Side-chain requirements of a minibinder for a DUF4326 domain

The site examined on the DUF4326 domain-containing protein from Cyanophyceae posed a problem of mixed chemistry. Nonpolar target residues, including W65, L71, L79, M115 and F119, lay among the charged R69, E70 and E83, so a binder had to cover greasy surface while accommodating groups that are costly to remove from water. Nothing was measured experimentally: all structures and binding effects were computational predictions.

Target sequence: MNLQLMNGKVTGFVGKNKIYIGRENRRYQLAPSPLANPYVIGRDGNRTEIIAKYRLWLWHNIQHWQKTRELNPVIEELLNICERLSQGQSLIFTCWCSPKACHGEVLIRCVHWMMQQDFTS

Starting minibinder, 81 residues: MSFLARVLASYTPEHIRQYRQKYRKSKKVRRLLRKLGKQIKKLKKAVKRLKKSGSAKDRARVARIGARAVRIFRAYAKAIQ

In the starting model, the binder's first helix lay against the target's helices and F119, its second helix met the loop around R69 and E70, and its fourth helix touched L71. Each variant was made from the running best and compared with it.

F3V, in the binder's first helix, was computed to be strongly unfavorable. F3 had packed against target L79, C82, E83, M115 and F119 and formed a backbone hydrogen bond to E83. The variant gave no reliable bound arrangement, so its contacts could not be assessed, although valine was plausibly too short to replace the ring. The starting design was kept.

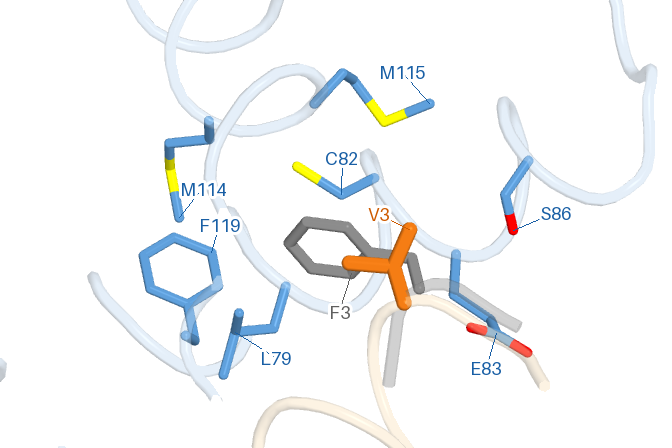
F3V beside target L79, C82, E83, M115 and F119, with the old side chain in gray, the new one in orange and target residues in blue. Dashes in these pictures mark polar contacts in a single prediction; the text follows the consensus of the predictions, so the two can differ.

At the next binder position, L4I gave a predicted gain. Isoleucine kept leucine's packing and backbone hydrogen bond with target E83 and also reached L79. Elsewhere, binder F3 picked up M114, F73 picked up L79, and Y11 bonded to the backbone of R69, while R6 lost its bond to the backbone of M115. Since the two side chains are isomers, branching nearer the backbone may have seated the helix better. This variant became the running best.

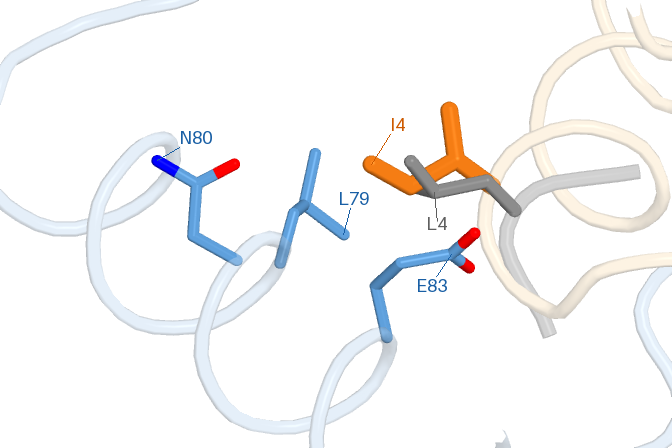
L4I with target L79, N80 and E83.

Predicted binding was essentially unchanged by R30Q, in the binder's third helix. Neither arginine nor glutamine made lasting contact with the target. The bond from binder Y11 to the target R69 backbone disappeared without evident cost, and the replacement was not retained.

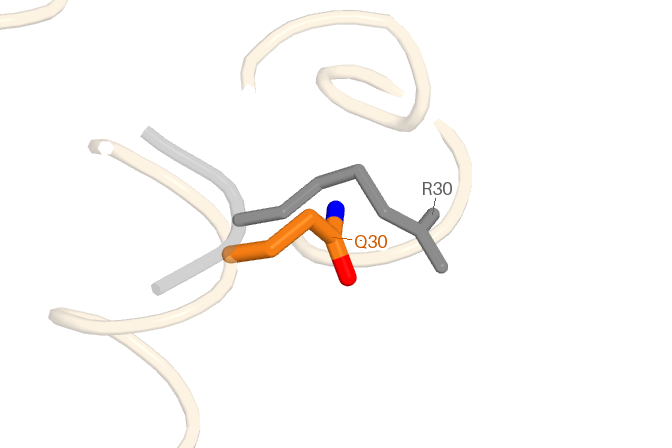
R30Q, with no target residue near enough to be drawn.

L50A, further along that helix, was predicted to be tolerated, with no clear gain. Both side chains stayed clear of the target, and the same Y11 bond was lost, suggesting again that it mattered little. L50 was kept.

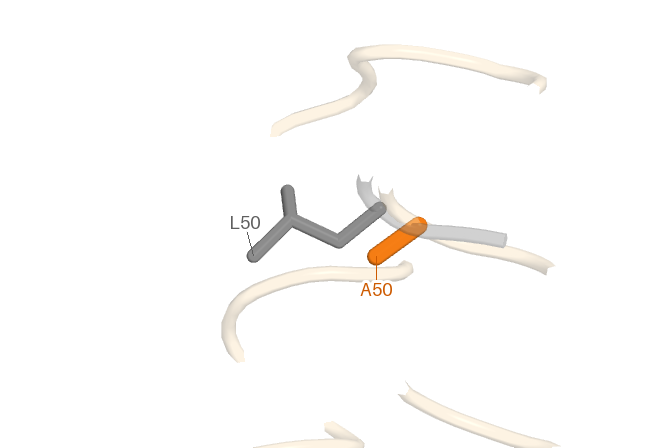
L50A, with no target residue within drawing range.

S2K, in the binder's N-terminal loop, was computed to be about neutral. Serine's hydrogen bond to target E83 gave way to packing by lysine, and binder F3 lost touch with L79. Despite the opposite charges, no salt bridge appeared, and S2 remained.

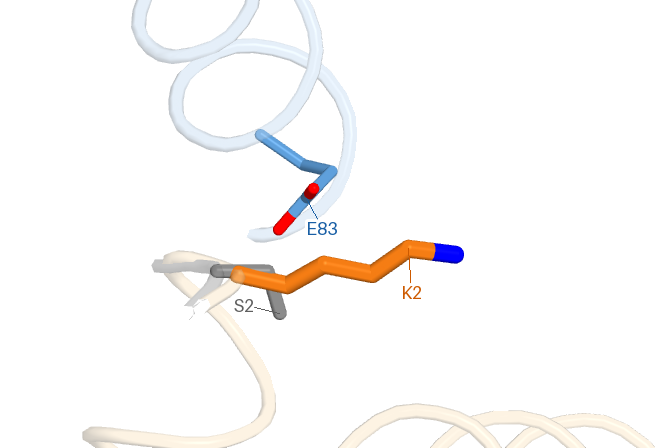
S2K beside target E83.

In the binder's fourth helix, F73Q produced a large predicted loss. Phenylalanine had rested on target L71 and L79, whereas glutamine only grazed L71. Binder I80 also left L71, and hydrogen bonds from binder S2 to target E83 and from binder H15 to the K67 backbone were lost. A polar amide was probably a poor partner for these leucines, and the variant was discarded.

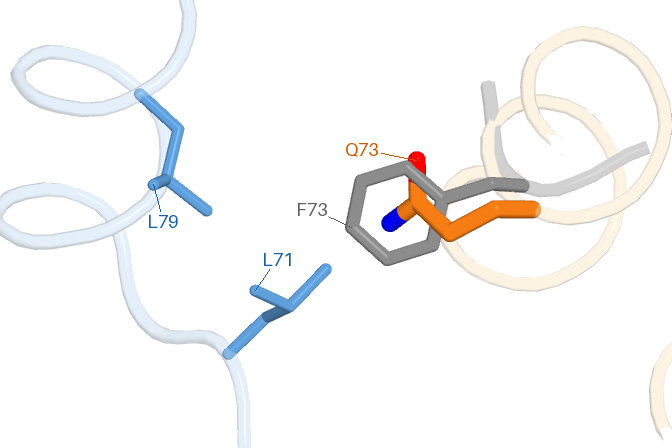
F73Q with target L71 and L79.

F3V, now on the L4I background, was predicted to be severely damaging. The ring had covered target L79, C82, M114, M115 and F119; valine kept only C82 and the backbone bond to E83. Binder F73 and I80 lost their packing on L79 and L71, respectively, and H15 lost its bond to K67. The ring thus appeared to help position the whole binder, and F3 stayed.

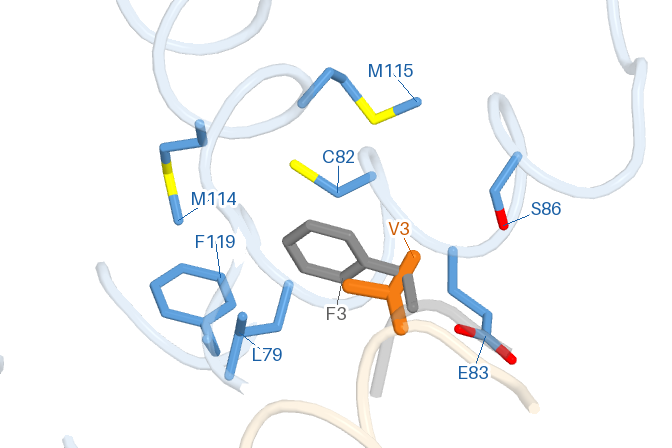
F3V in the L4I background, with target L79, C82, M114, M115 and F119.

With F73L, predicted binding was greatly reduced. Leucine packed on target L71 but did not reach L79. The S2 bond to E83 was lost, as were the contacts of binder H15 with target K67 and T68. Nonpolar character alone was evidently insufficient, and the replacement was rejected.

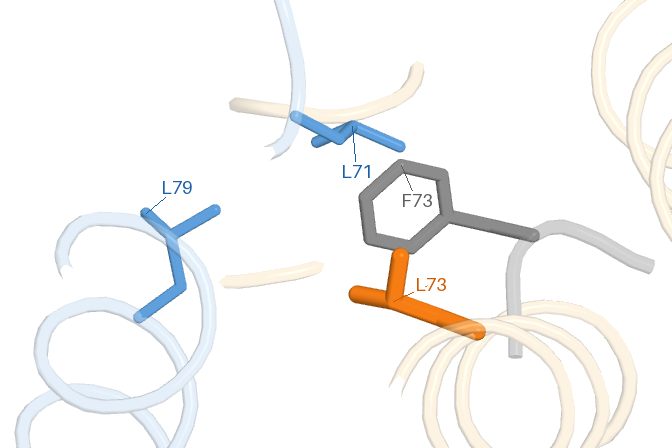
F73L beside target L71 and L79.

F73M was computed to be unfavorable, though less so than glutamine or leucine. Methionine likewise held target L71 without L79, while binder S2, F3 and I80 lost contact with E83, L79 and L71, respectively. Its long, flexible chain may have imitated the ring in part, but only phenylalanine had spanned both leucines, and it was retained.

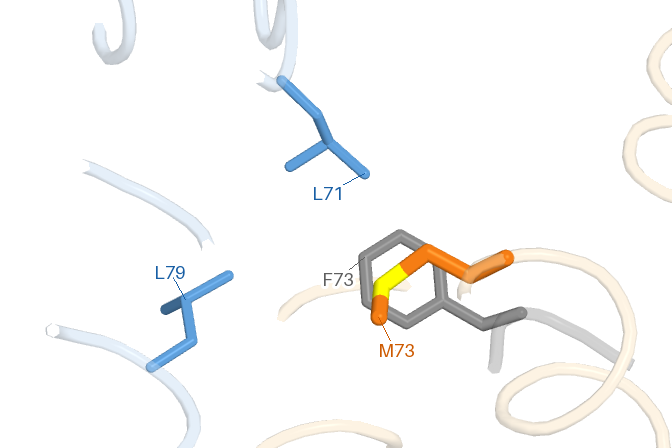
F73M with target L71 and L79.

V62A, also in the fourth helix, was predicted to be advantageous. Neither residue had a persistent target contact. Binder K51 gained a hydrogen bond to the backbone of target T120, and F3 lost its packing on L79. These changes did not clearly explain the result, although alanine's greater helix propensity may have contributed. The running best became L4I/V62A.

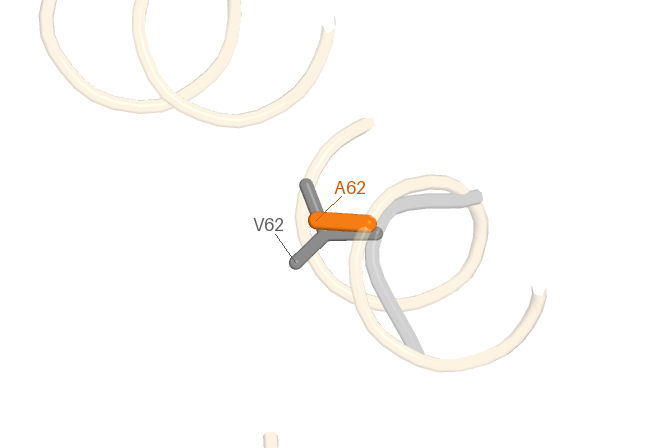
V62A, with no target residue close enough to be shown.

K28R, in the binder's third helix, left predicted binding about the same. It preserved the positive charge at a position where neither side chain engaged the target, and it was not carried forward.

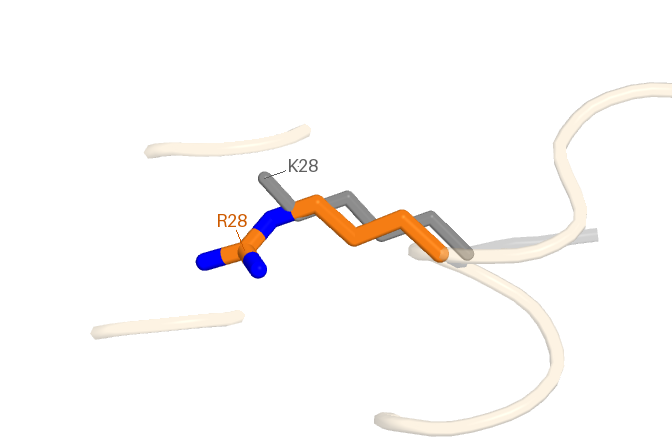
K28R, with no target residue near enough to appear.

Predicted binding was improved by Y19L, in the binder's second helix. Tyrosine had hydrogen-bonded to the backbone of target T68, R69 and E70 and packed on the latter two. Leucine gave up the bonds but kept the packing, and binder K22 added packing against E70. Hydrogen bonds to an exposed loop compete with water, so these may have repaid little of the cost of burying a hydroxyl. The replacement joined the running best.

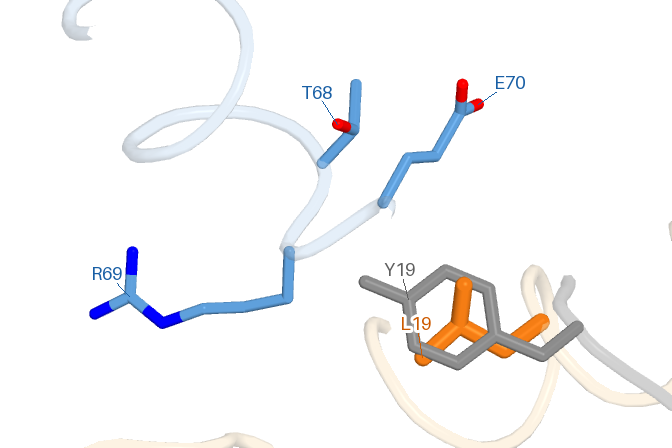
Y19L with target T68, R69 and E70.

L19F was computed to be neither favorable nor unfavorable. Phenylalanine packed on target R69 and E70 as leucine had, although the K22 packing on E70 was lost. That a ring was accepted suggested that tyrosine's drawback had been its hydroxyl more than its size. L19 was kept.

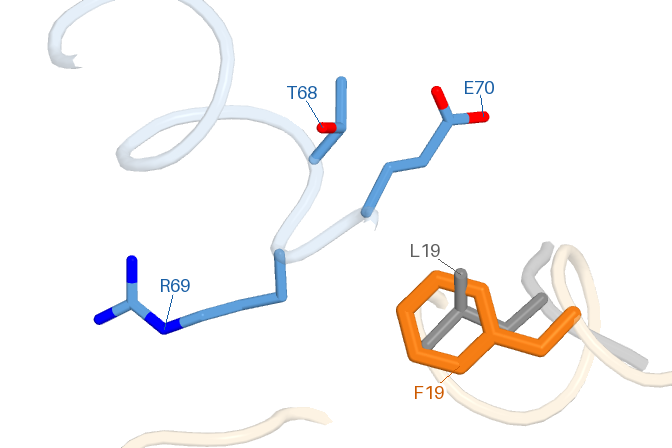
L19F beside target T68, R69 and E70.

For K22R, in the same helix, there was no clear predicted gain or loss. Arginine reproduced both the salt bridge and the packing that lysine made with target E70. Either cation seemed to suit this carboxylate, and lysine remained.

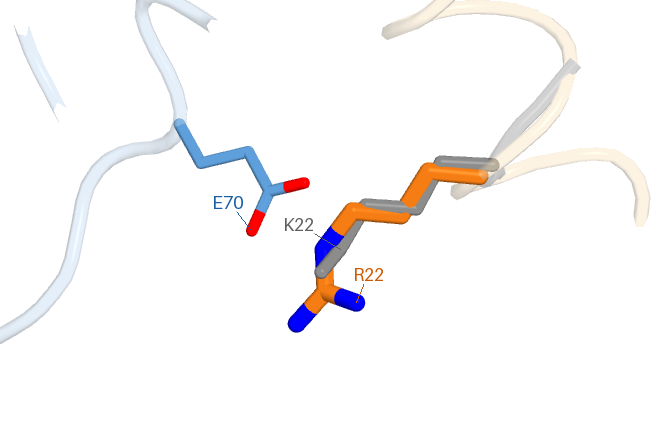
K22R with target E70.

R6Q, in the binder's first helix, was predicted to be tolerated without benefit. Glutamine packed on target T120 as arginine had, implying that this contact did not need a charge. The running best was unaltered.

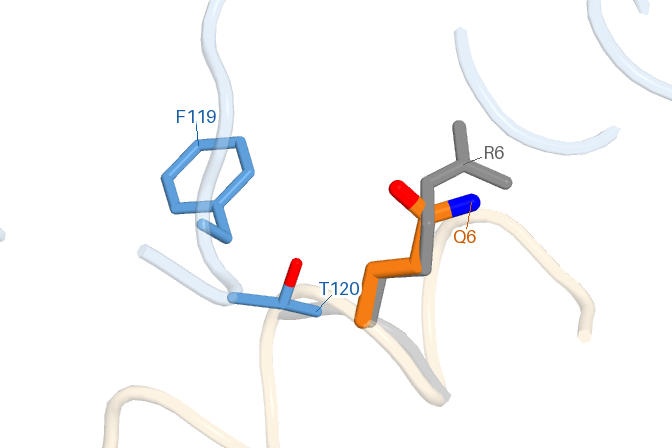
R6Q beside target F119 and T120.

F3Y made little difference to predicted binding. Tyrosine preserved the packing on target C82, E83, M115 and F119 and the backbone bond to E83. It added a hydrogen bond to the M114 backbone, while binder K51 lost its packing on T120. The shared aromatic ring appeared to be what mattered, and F3 was retained.

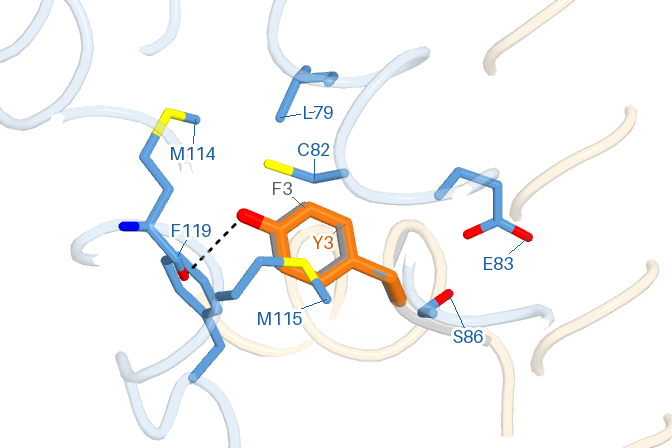
F3Y with target C82, E83, M114, M115 and F119.

The overall best design was L4I/Y19L/V62A. Its predicted binding was greatly improved over the start, and its interface was modelled with confidence.

Final sequence: MSFIARVLASYTPEHIRQLRQKYRKSKKVRRLLRKLGKQIKKLKKAVKRLKKSGSAKDRARAARIGARAVRIFRAYAKAIQ

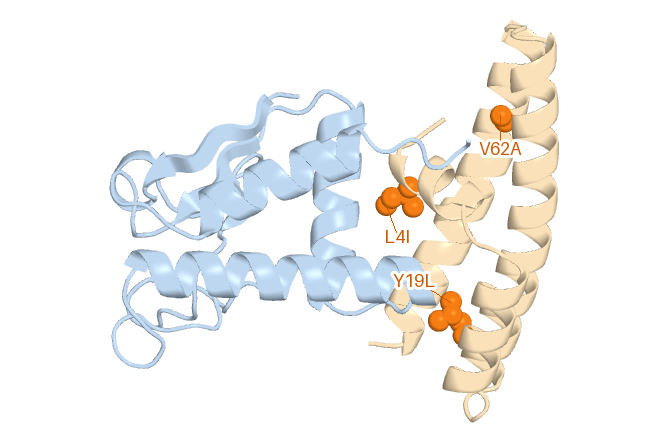
The final complex, with the target in pale blue, the binder in pale orange and the side chains that differ from the start as orange spheres.

The predictions favored a binder anchored by two aromatic side chains: phenylalanine or tyrosine at position 3, against target C82, M115 and F119, and phenylalanine at position 73, across L71 and L79. Isoleucine was preferred to leucine at position 4, beside L79 and E83. At the target's R69 and E70, they favored leucine or phenylalanine at position 19, with lysine and arginine serving equally at 22. Alanine was preferred to valine at position 62, away from the interface, whereas the replacements at 2, 6, 28, 30 and 50 mattered little. The changes to avoid, by these predictions, were shrinking the ring at position 3, exchanging the ring at 73 for a polar or aliphatic chain, and restoring tyrosine at 19 for the sake of its hydrogen bonds.